# A nanobody against a bulb-type lectin domain

The starting design is a nanobody that sits with its CDR2 loop against an acidic turn of the target, a bulb-type lectin domain-containing protein from a marine metagenome. All structures and binding effects described here are computed, not measured.

Target sequence: MANSIINSQGRSVLHIDSDDGAITLAELKATNEATVVSADIVEMFWQTATSIAIDRGGTEVHTFTGTGHWNLTAAGTVLSGTNTADIGINVSGDSYAIIVVHKQYTGG

Starting nanobody: EVQLVESGGGVVQPGGSLRLSCVASRIIVSDYGMAWYRQTPGNQRDWLATIYRKGALEYADSVKGRFTVSRDNAKNTVYLQMNSLRPEDTALYYCRDIINNYWGQGTLVTVSS

Predicted complex (target, then binder):
């Protein structure tokens, strides 16, 4: 199974399907979108038999267990970490997530 | 009990190479993302490189092109190949099991003329 990304203007949705790796800012760019210079994780749905660990460029952000949903925008925050770094996804078994990302750009 | 044991550190001249090893016990290194960090006195640990569970690689900009992370599943070992070493690479080097948050005790690398 492989992770996938759905990119739209200002927003990307990451589908995690038991695969791990880094997701770069370049990979979050939709066709005809400006260059993405930072990205905030604002919402996450997850279900895992083990754990899903999220980092930003090697900096640990959070490790999720069980089944849950965080709407961080409703809580007035973002999932912490270096917003300009890659989003690192680490799993140790069957793990599924939907991660909503808001993107920022450098205006020309 | 999970243990990560780093080795391969030493004294090397600028421009030289070293290969660090991280031998794991009580976990299988290919089941987890594994990463290398380094630390100088009085500073936070700096992330260097990650090898993800399914083999994808990620590097910090400061070491990209000079350092290579790899693993040997038969030996349950993660490696950091360090080339073109510079005095600023002098540090204590750690490996880490990312999802379980286990750290080794470190191996010292000194780069000096």
């Amino acid at each position: 199974m492989a992770n996938s990304i759905i990119n739209s203007q200002g927003r990307s949705v990451l589908h995690i399907d038991s695969d791990d790796g880094a997701i770069t800012l370049a990979e979050l760019k939709a066709t005809n979108e400006a260059t993405v210079v930072s990205a905030d994780i604002v919402e996450m749905f997850w279900q895992t038999a083990t754990s899903i660990a999220i980092d930003r460029g090697g900096t640990e952000v959070h490790t999720f267990t069980g089944t849950g949903h965080w709407n961080l925008t409703a809580a007035g925050t973002v999932l912490s970490g270096t917003n300009t770094a890659d989003i690192g996804i680490n799993v140790s078994g069957d793990s599924y997530a939907i991660i909503v990302v808001h993107k920022q750009y450098t205006g020309g | 009990e999970v243990q990560l044991v780093e080795s391969g550190g030493g004294v090397v001249q600028p421009g030289g190479s070293l290969r660090l090893s991280c031998v794991a016990s009580r976990i299988i290194v290919s089941d987890y993302g594994m990463a290398w960090y380094r630390q100088t006195p009085g500073n936070q640990r700096d992330w260097l490189a990650t090898i993800y569970r399914k083999g994808a690689l990620e590097y910090a900009d400061s070491v990209k092109g000079r350092f290579t992370v790899s693993r040997d599943n038969a030996k349950n070992t993660v490696y950091l190949q360090m080339n073109s070493l510079r005095p600023e690479d002098t540090a204590l080097y750690y490996c880490r099991d990312i999802i379980n948050n286990y750290w080794g005790q470190g191996t010292l690398v000194t780069v000096s003329s």

Numbering is sequential along each chain, not by an antibody scheme. Binder Y52, R53 and K54 cover target S18 to A22, while binder E58 lies near the like charges of target D55 and D86. In CDR3, R96 pairs with target E60, and I98 and I99 rest on target N90. Framework Y37 and W47 meet target G58. Each round alters the parent sequence, the best design so far.

## Round 1

The swaps are Y to L at position 52, R to K at 53 and K to R at 54, all within the loop covering target S18 to A22. The predicted advantage goes to the parent sequence. The variant docks differently, with all three residues against target Y96, suggesting that this loop sets the pose.

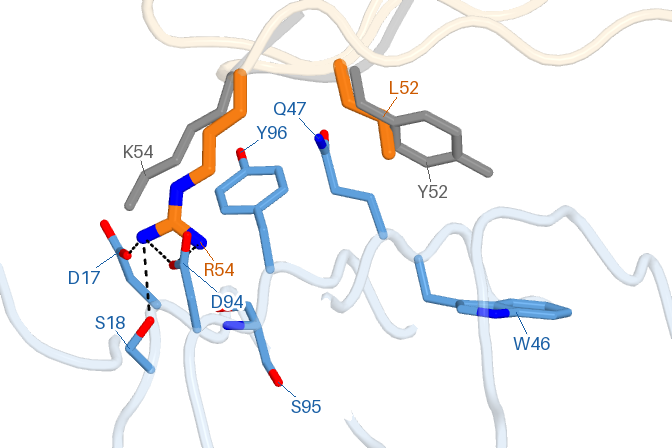
The swaps at 52 and 54 near target D17, Q47, D94 and Y96, with the old binder laid onto the new pose (old side chains gray, new orange, target blue). Each close-up shows one of several predicted models, with close polar atoms joined by dashes; the text counts only contacts that most of the models share.

## Round 2

K to R at position 54, alone, replaces a lysine paired with target D19. The variant is predicted to grip just as tightly and is not kept. Arginine preserves the salt bridge and the backbone hydrogen bond to target D20, so the two cations appear interchangeable.

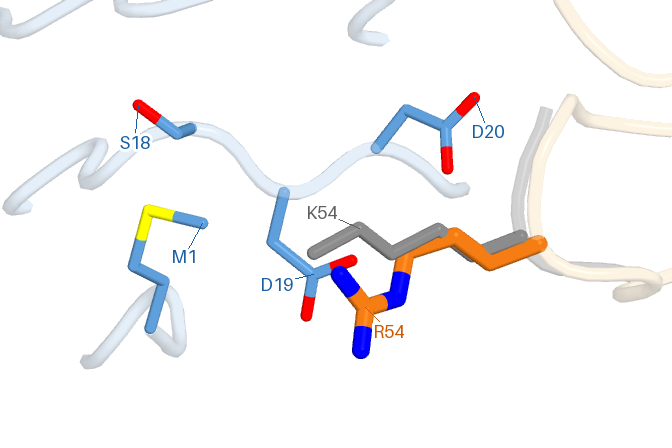
K to R at 54, beside target S18, D19 and D20.

## Round 3

R to Y at position 53 accompanies A to S at 56. The arginine hydrogen-bonds to the backbone of target S18 and V91; the alanine grazes target G21. The pair is predicted to reduce affinity. No reliable pose emerges, and the lost arginine bonds are a plausible, unisolated cause.

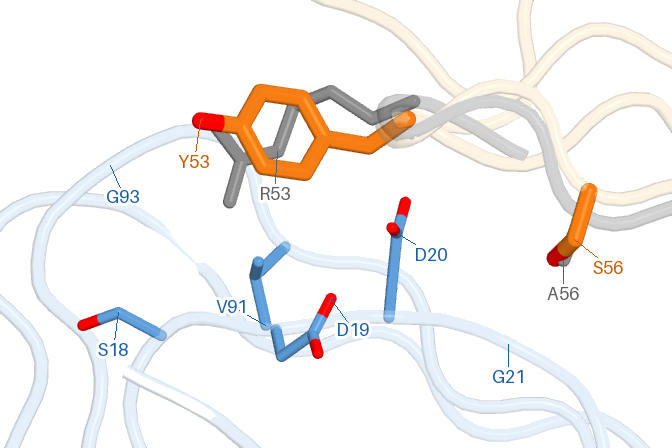
The swaps at 53 and 56, laid onto the parent pose near target S18, G21 and V91.

## Round 4

Y to W at position 52 alters a ring lying on target D20 to A22, while N to H at 101 alters a marginal contact with target E60. The binder is predicted to bind far less readily. Its placement is uncertain; tryptophan may be too bulky, though histidine could contribute.

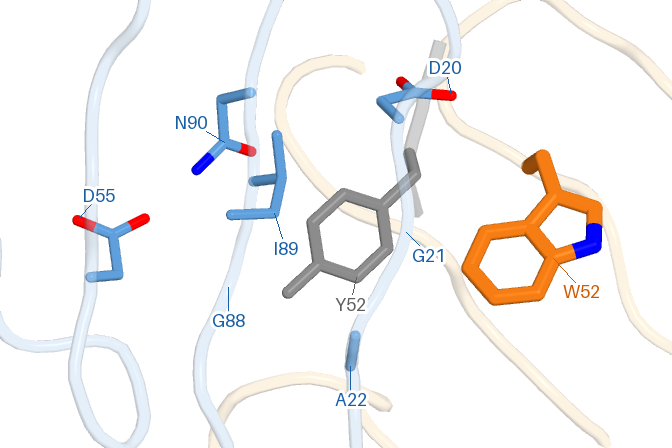
Y to W at 52, beside target D20, G21, A22 and N90.

## Round 5

I to M at position 98 changes a residue resting on target N90. The variant is a stronger predicted hit and becomes the parent sequence. Methionine keeps N90 and reaches target D55, perhaps because its unbranched chain fits more easily. Binder E58 now touches target D86, while Y52 leaves N90.

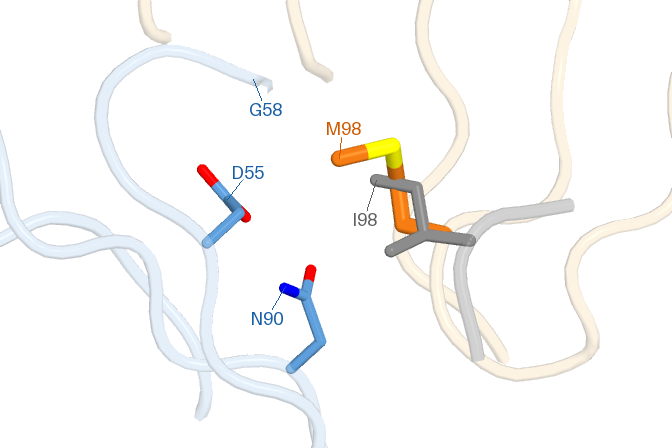
I to M at 98, beside target D55, G58 and N90.

## Round 6

The swaps are R to Y at position 53, M to N at 98 and N to R at 101, whose old residues meet target S18 and V91, D55 and N90, and E60, respectively. Predicted affinity goes down. Binder R101 gains salt bridges to target D55 and E60, but Y53 lacks the hydrogen bond to target V91, N98 misses D55, and Y32 leaves target S92. These losses may outweigh the new pairing.

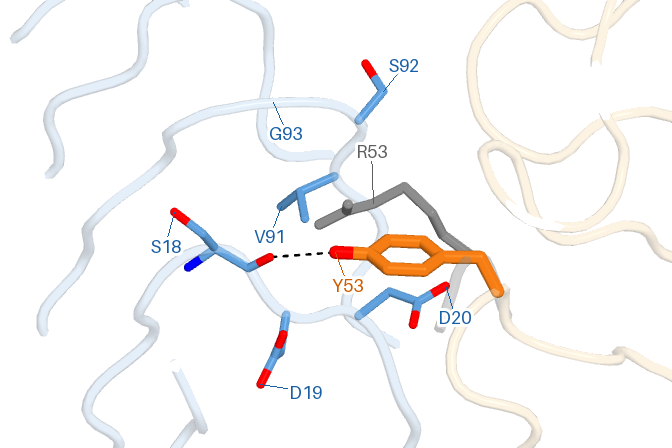
R to Y at 53, beside target S18, D20 and V91.

## Round 7

I to T at position 28, which has no steady contact, joins K to V at 54, paired with target D19, and I to V at 99, on target N90 to S92. The predicted advantage goes to the variant, and all three swaps carry forward. Binder V54 lies against D19 and keeps its backbone bond to target D20, so a cation is evidently dispensable here. V99 gives up S92 and M98 gives up target D55; the contacts do not explain the gain.

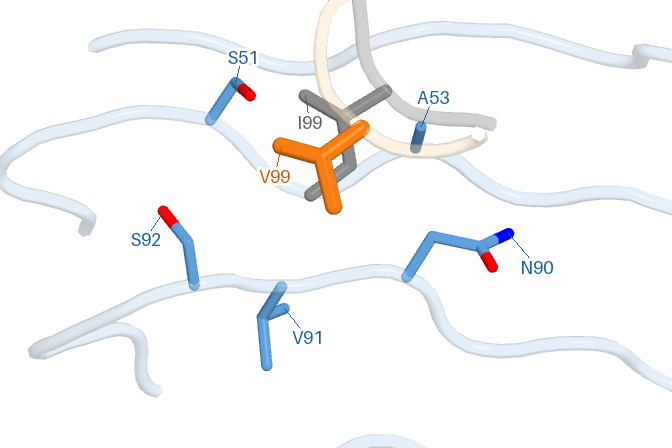
I to V at 99, beside target N90, V91 and S92.

## Round 8

R to Q at position 53 replaces an arginine that now forms a salt bridge with target D19 alongside its backbone bonds. The modelled grip is far weaker, and no dependable pose remains. Glutamine can donate hydrogen bonds but probably lacks the necessary reach and charge.

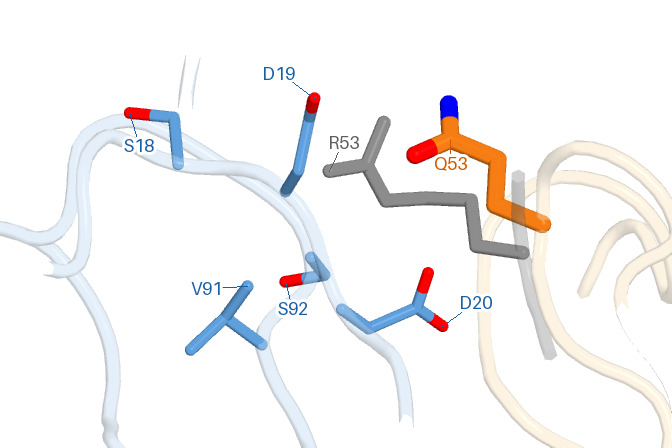
R to Q at 53, laid onto the parent pose near target S18, D19 and V91.

## Round 9

Y to S at position 52 removes the ring covering target D20 to A22. This is predicted to reduce affinity sharply. The complex is unresolved, plausibly because serine leaves the flat surface around target G21 uncovered.

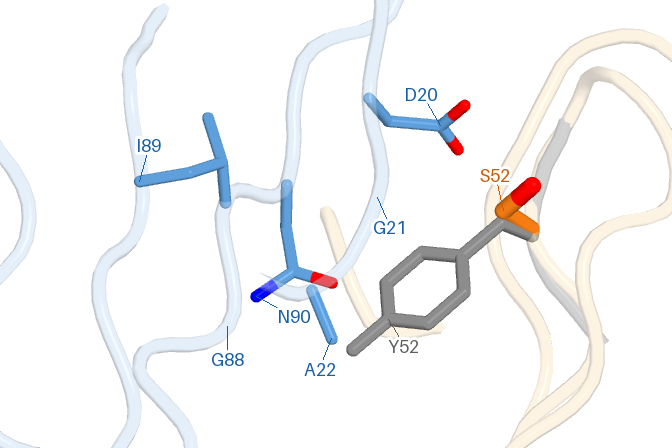
Y to S at 52, laid onto the parent pose near target D20 to A22.

## Round 10

D to F at position 31 and G to I at 33 enlarge residues that brush target S92 and D20, respectively, while Y to F at 52 alters the ring over target G21. The variant is predicted to bind far less readily and has no settled pose. Crowding at 33 is possible, but no swap is isolated.

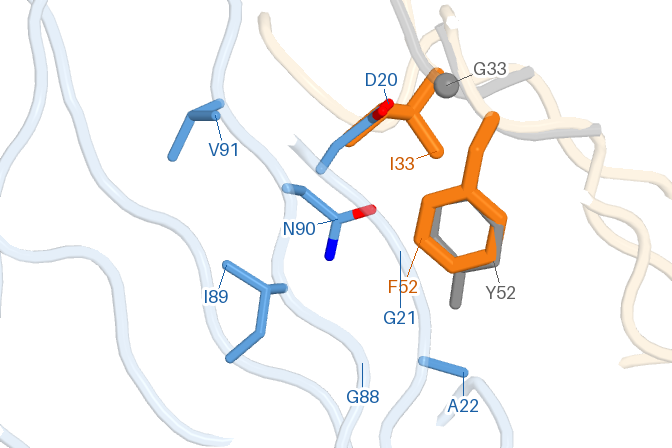
The swaps at 33 and 52, laid onto the parent pose near target D20, G21 and N90.

## Round 11

The swaps are G to K at position 33, V to F at 54 and R to V at 96, whose old residues meet target D20, D19 and E60, respectively. The result is a far weaker predicted hit, with no trustworthy placement. Added bulk or loss of the E60 salt bridge could be responsible.

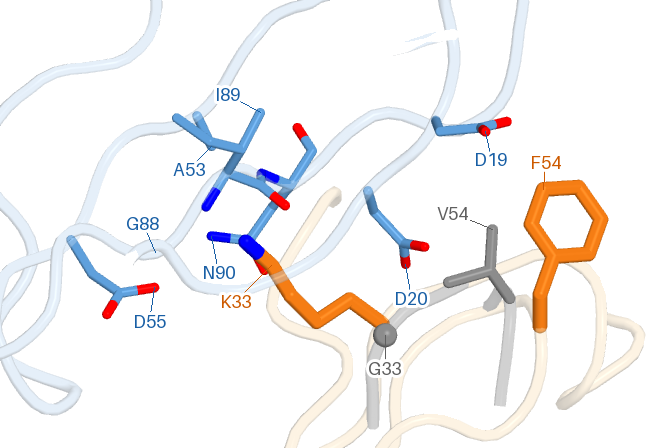
The swaps at 33 and 54, laid onto the parent pose near target D19, D20 and N90.

## Round 12

Y to E at position 52 puts an acid in place of the ring on target D20 to A22. Computed affinity falls steeply, and the pose is undefined. Glutamate probably sacrifices flat packing while bringing negative charge near D20.

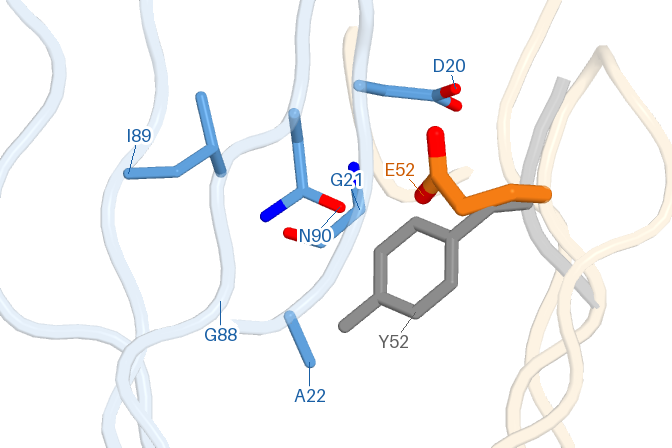
Y to E at 52, laid onto the parent pose near target D20 to A22.

## Round 13

R to Y at position 53, now alone, replaces the partner of target S18, D19 and V91. The parent sequence has a large predicted advantage. The variant cannot be placed reliably, suggesting that a neutral ring substitutes poorly for arginine at this acidic turn.

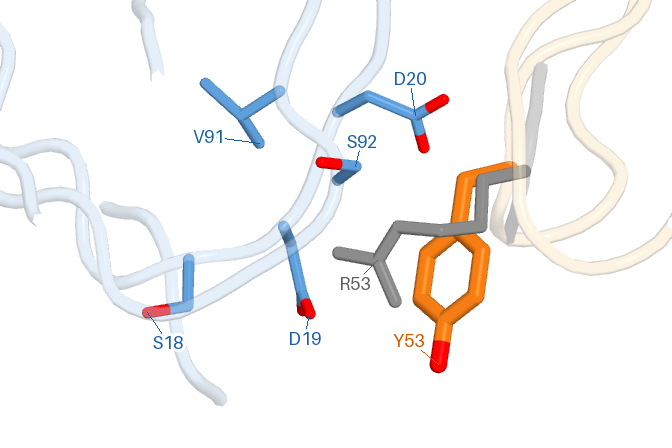
R to Y at 53, laid onto the parent pose near target S18, D19 and V91.

## Round 14

D to T at position 31, which skims target S92, accompanies R to S at 53, the partner of target D19. The variant is expected to grip far less tightly. No clear pose results, consistent with other replacements of R53, although threonine's share is unknown.

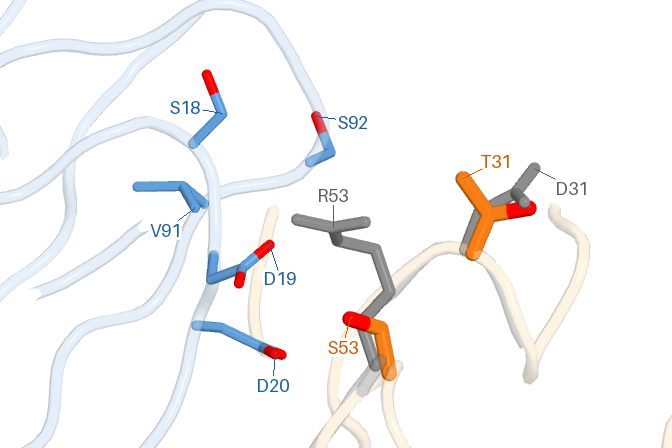
The swaps at 31 and 53, laid onto the parent pose near target S18, D19 and S92.

## Round 15

D to E at position 31, near target S92, joins V to P at 54, whose backbone bonds to target D20. The pair is predicted to reduce affinity greatly, and the docking is uncertain. Proline has no amide hydrogen and restricts the backbone, so it may disrupt that bond.

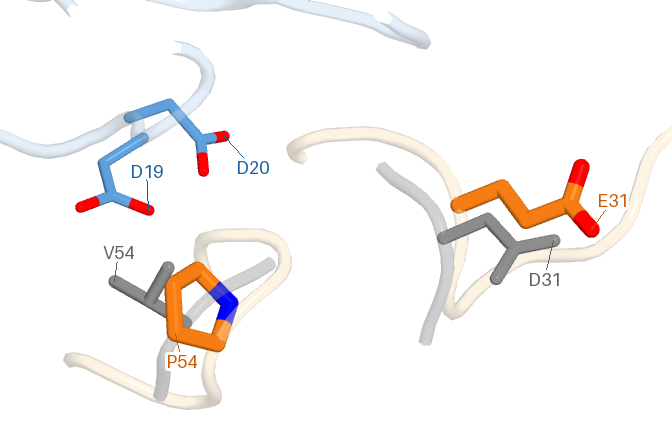
The swaps at 31 and 54, with target D19 and D20.

## Round 16

Y to R at position 52 exchanges the ring on target D20 to A22 for a cation. The binder is predicted to bind far less readily, with no convincing pose. Despite the nearby acids, shape seems to matter more here than charge.

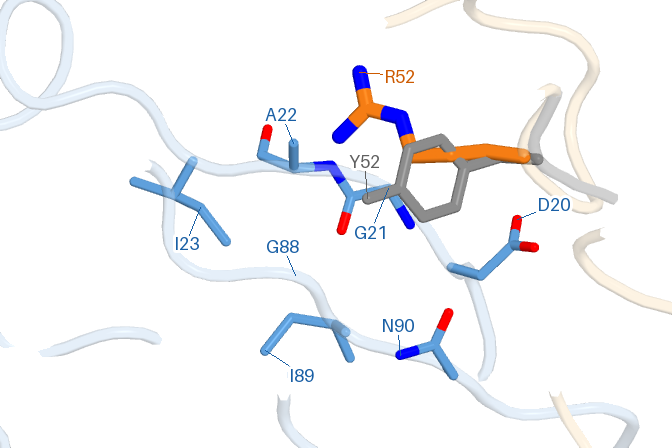
Y to R at 52, laid onto the parent pose near target D20 to A22.

## Round 17

V to R at position 54, against target D19, accompanies M to I at 98 and V to I at 99, both on target N90. The variant is a weaker predicted hit. Binder R54 forms a salt bridge with D19 and I99 spreads onto target S51, A53 and S92, while E58 leaves target D86. The broader contact does not explain the decline, though losing the methionine favored in round 5 may contribute.

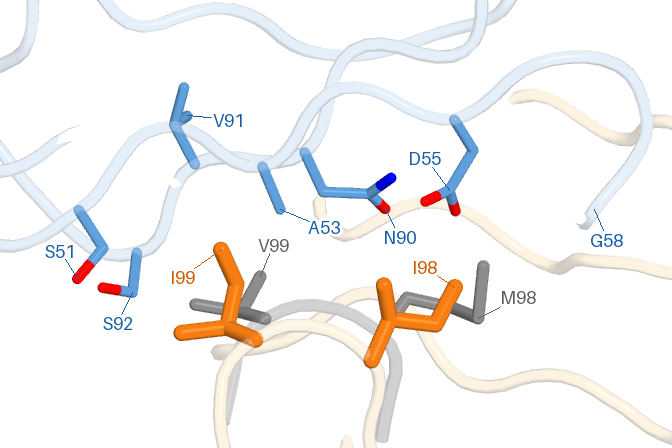
The swaps at 98 and 99, beside target S51, D55, N90 and S92.

## Round 18

Y to S at position 32 shortens a residue lying on target S92. Predicted affinity holds steady, and the parent sequence stays. Serine only grazes target D20, so the ring's contact appears dispensable.

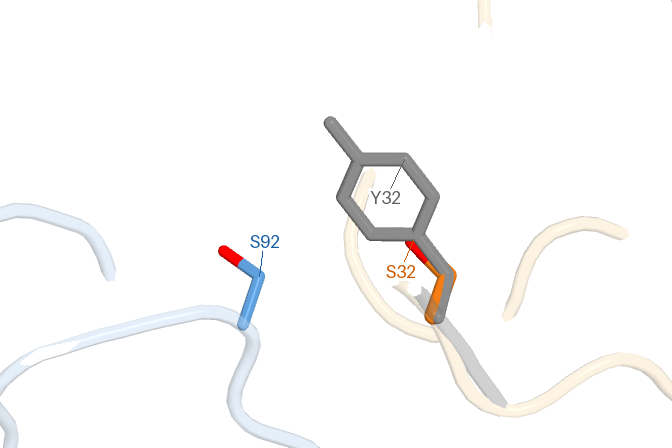
Y to S at 32, with target S92.

## Round 19

Y to F at position 52 removes a hydroxyl from the ring over target G21, and E to R at 58 reverses a charge beside target A22 and D86. The predicted advantage goes to the variant, which is kept. Binder F52 preserves the ring's contacts, R58 forms a salt bridge with D86, and R53 gains target S92. Replacing repulsion with attraction is the likeliest explanation, though neither swap is isolated.

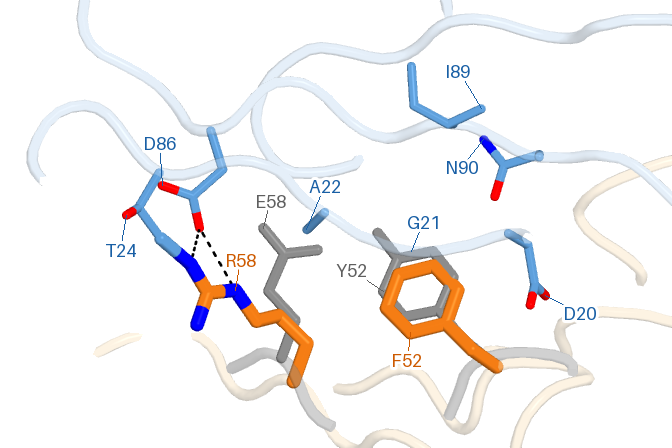
The swaps at 52 and 58, beside target G21, A22 and D86.

## What the target asks of a binder

The best design carries T28, F52, V54, R58, M98 and V99. It is predicted to bind far better than the start, with a confidently modelled interface.

Final nanobody: EVQLVESGGGVVQPGGSLRLSCVASRITVSDYGMAWYRQTPGNQRDWLATIFRVGALRYADSVKGRFTVSRDNAKNTVYLQMNSLRPEDTALYYCRDMVNNYWGQGTLVTVSS

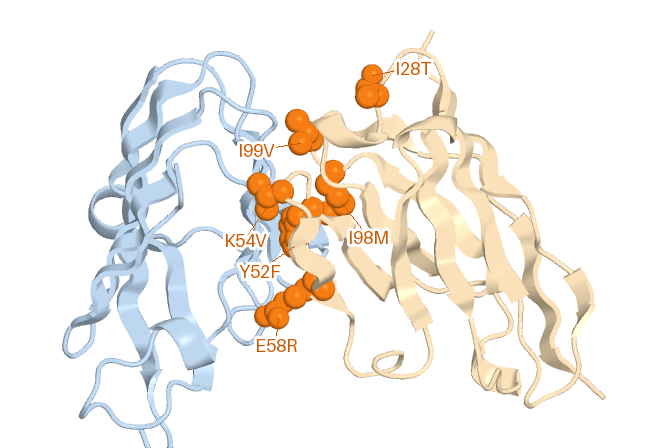
The final complex, with the target pale blue, the binder pale orange and changed side chains as orange spheres.

The predictions favor tyrosine or phenylalanine at binder position 52, over target D20 to A22, and arginine at 53, engaging target S18 and D19. Position 54 accepts valine or a cation, with its backbone bonded to target D20. Arginines at 58 and 96 complement target D86 and E60, while methionine at 98 and valine at 99 cover target N90 and V91. Framework Y37 and W47, never varied, rest on target G58.

The predictions argue against replacing R53 or putting small or charged residues at 52. On weaker evidence from combined swaps, they also disfavor tryptophan at 52, proline at 54, bulk at 33 and an acid facing target D86.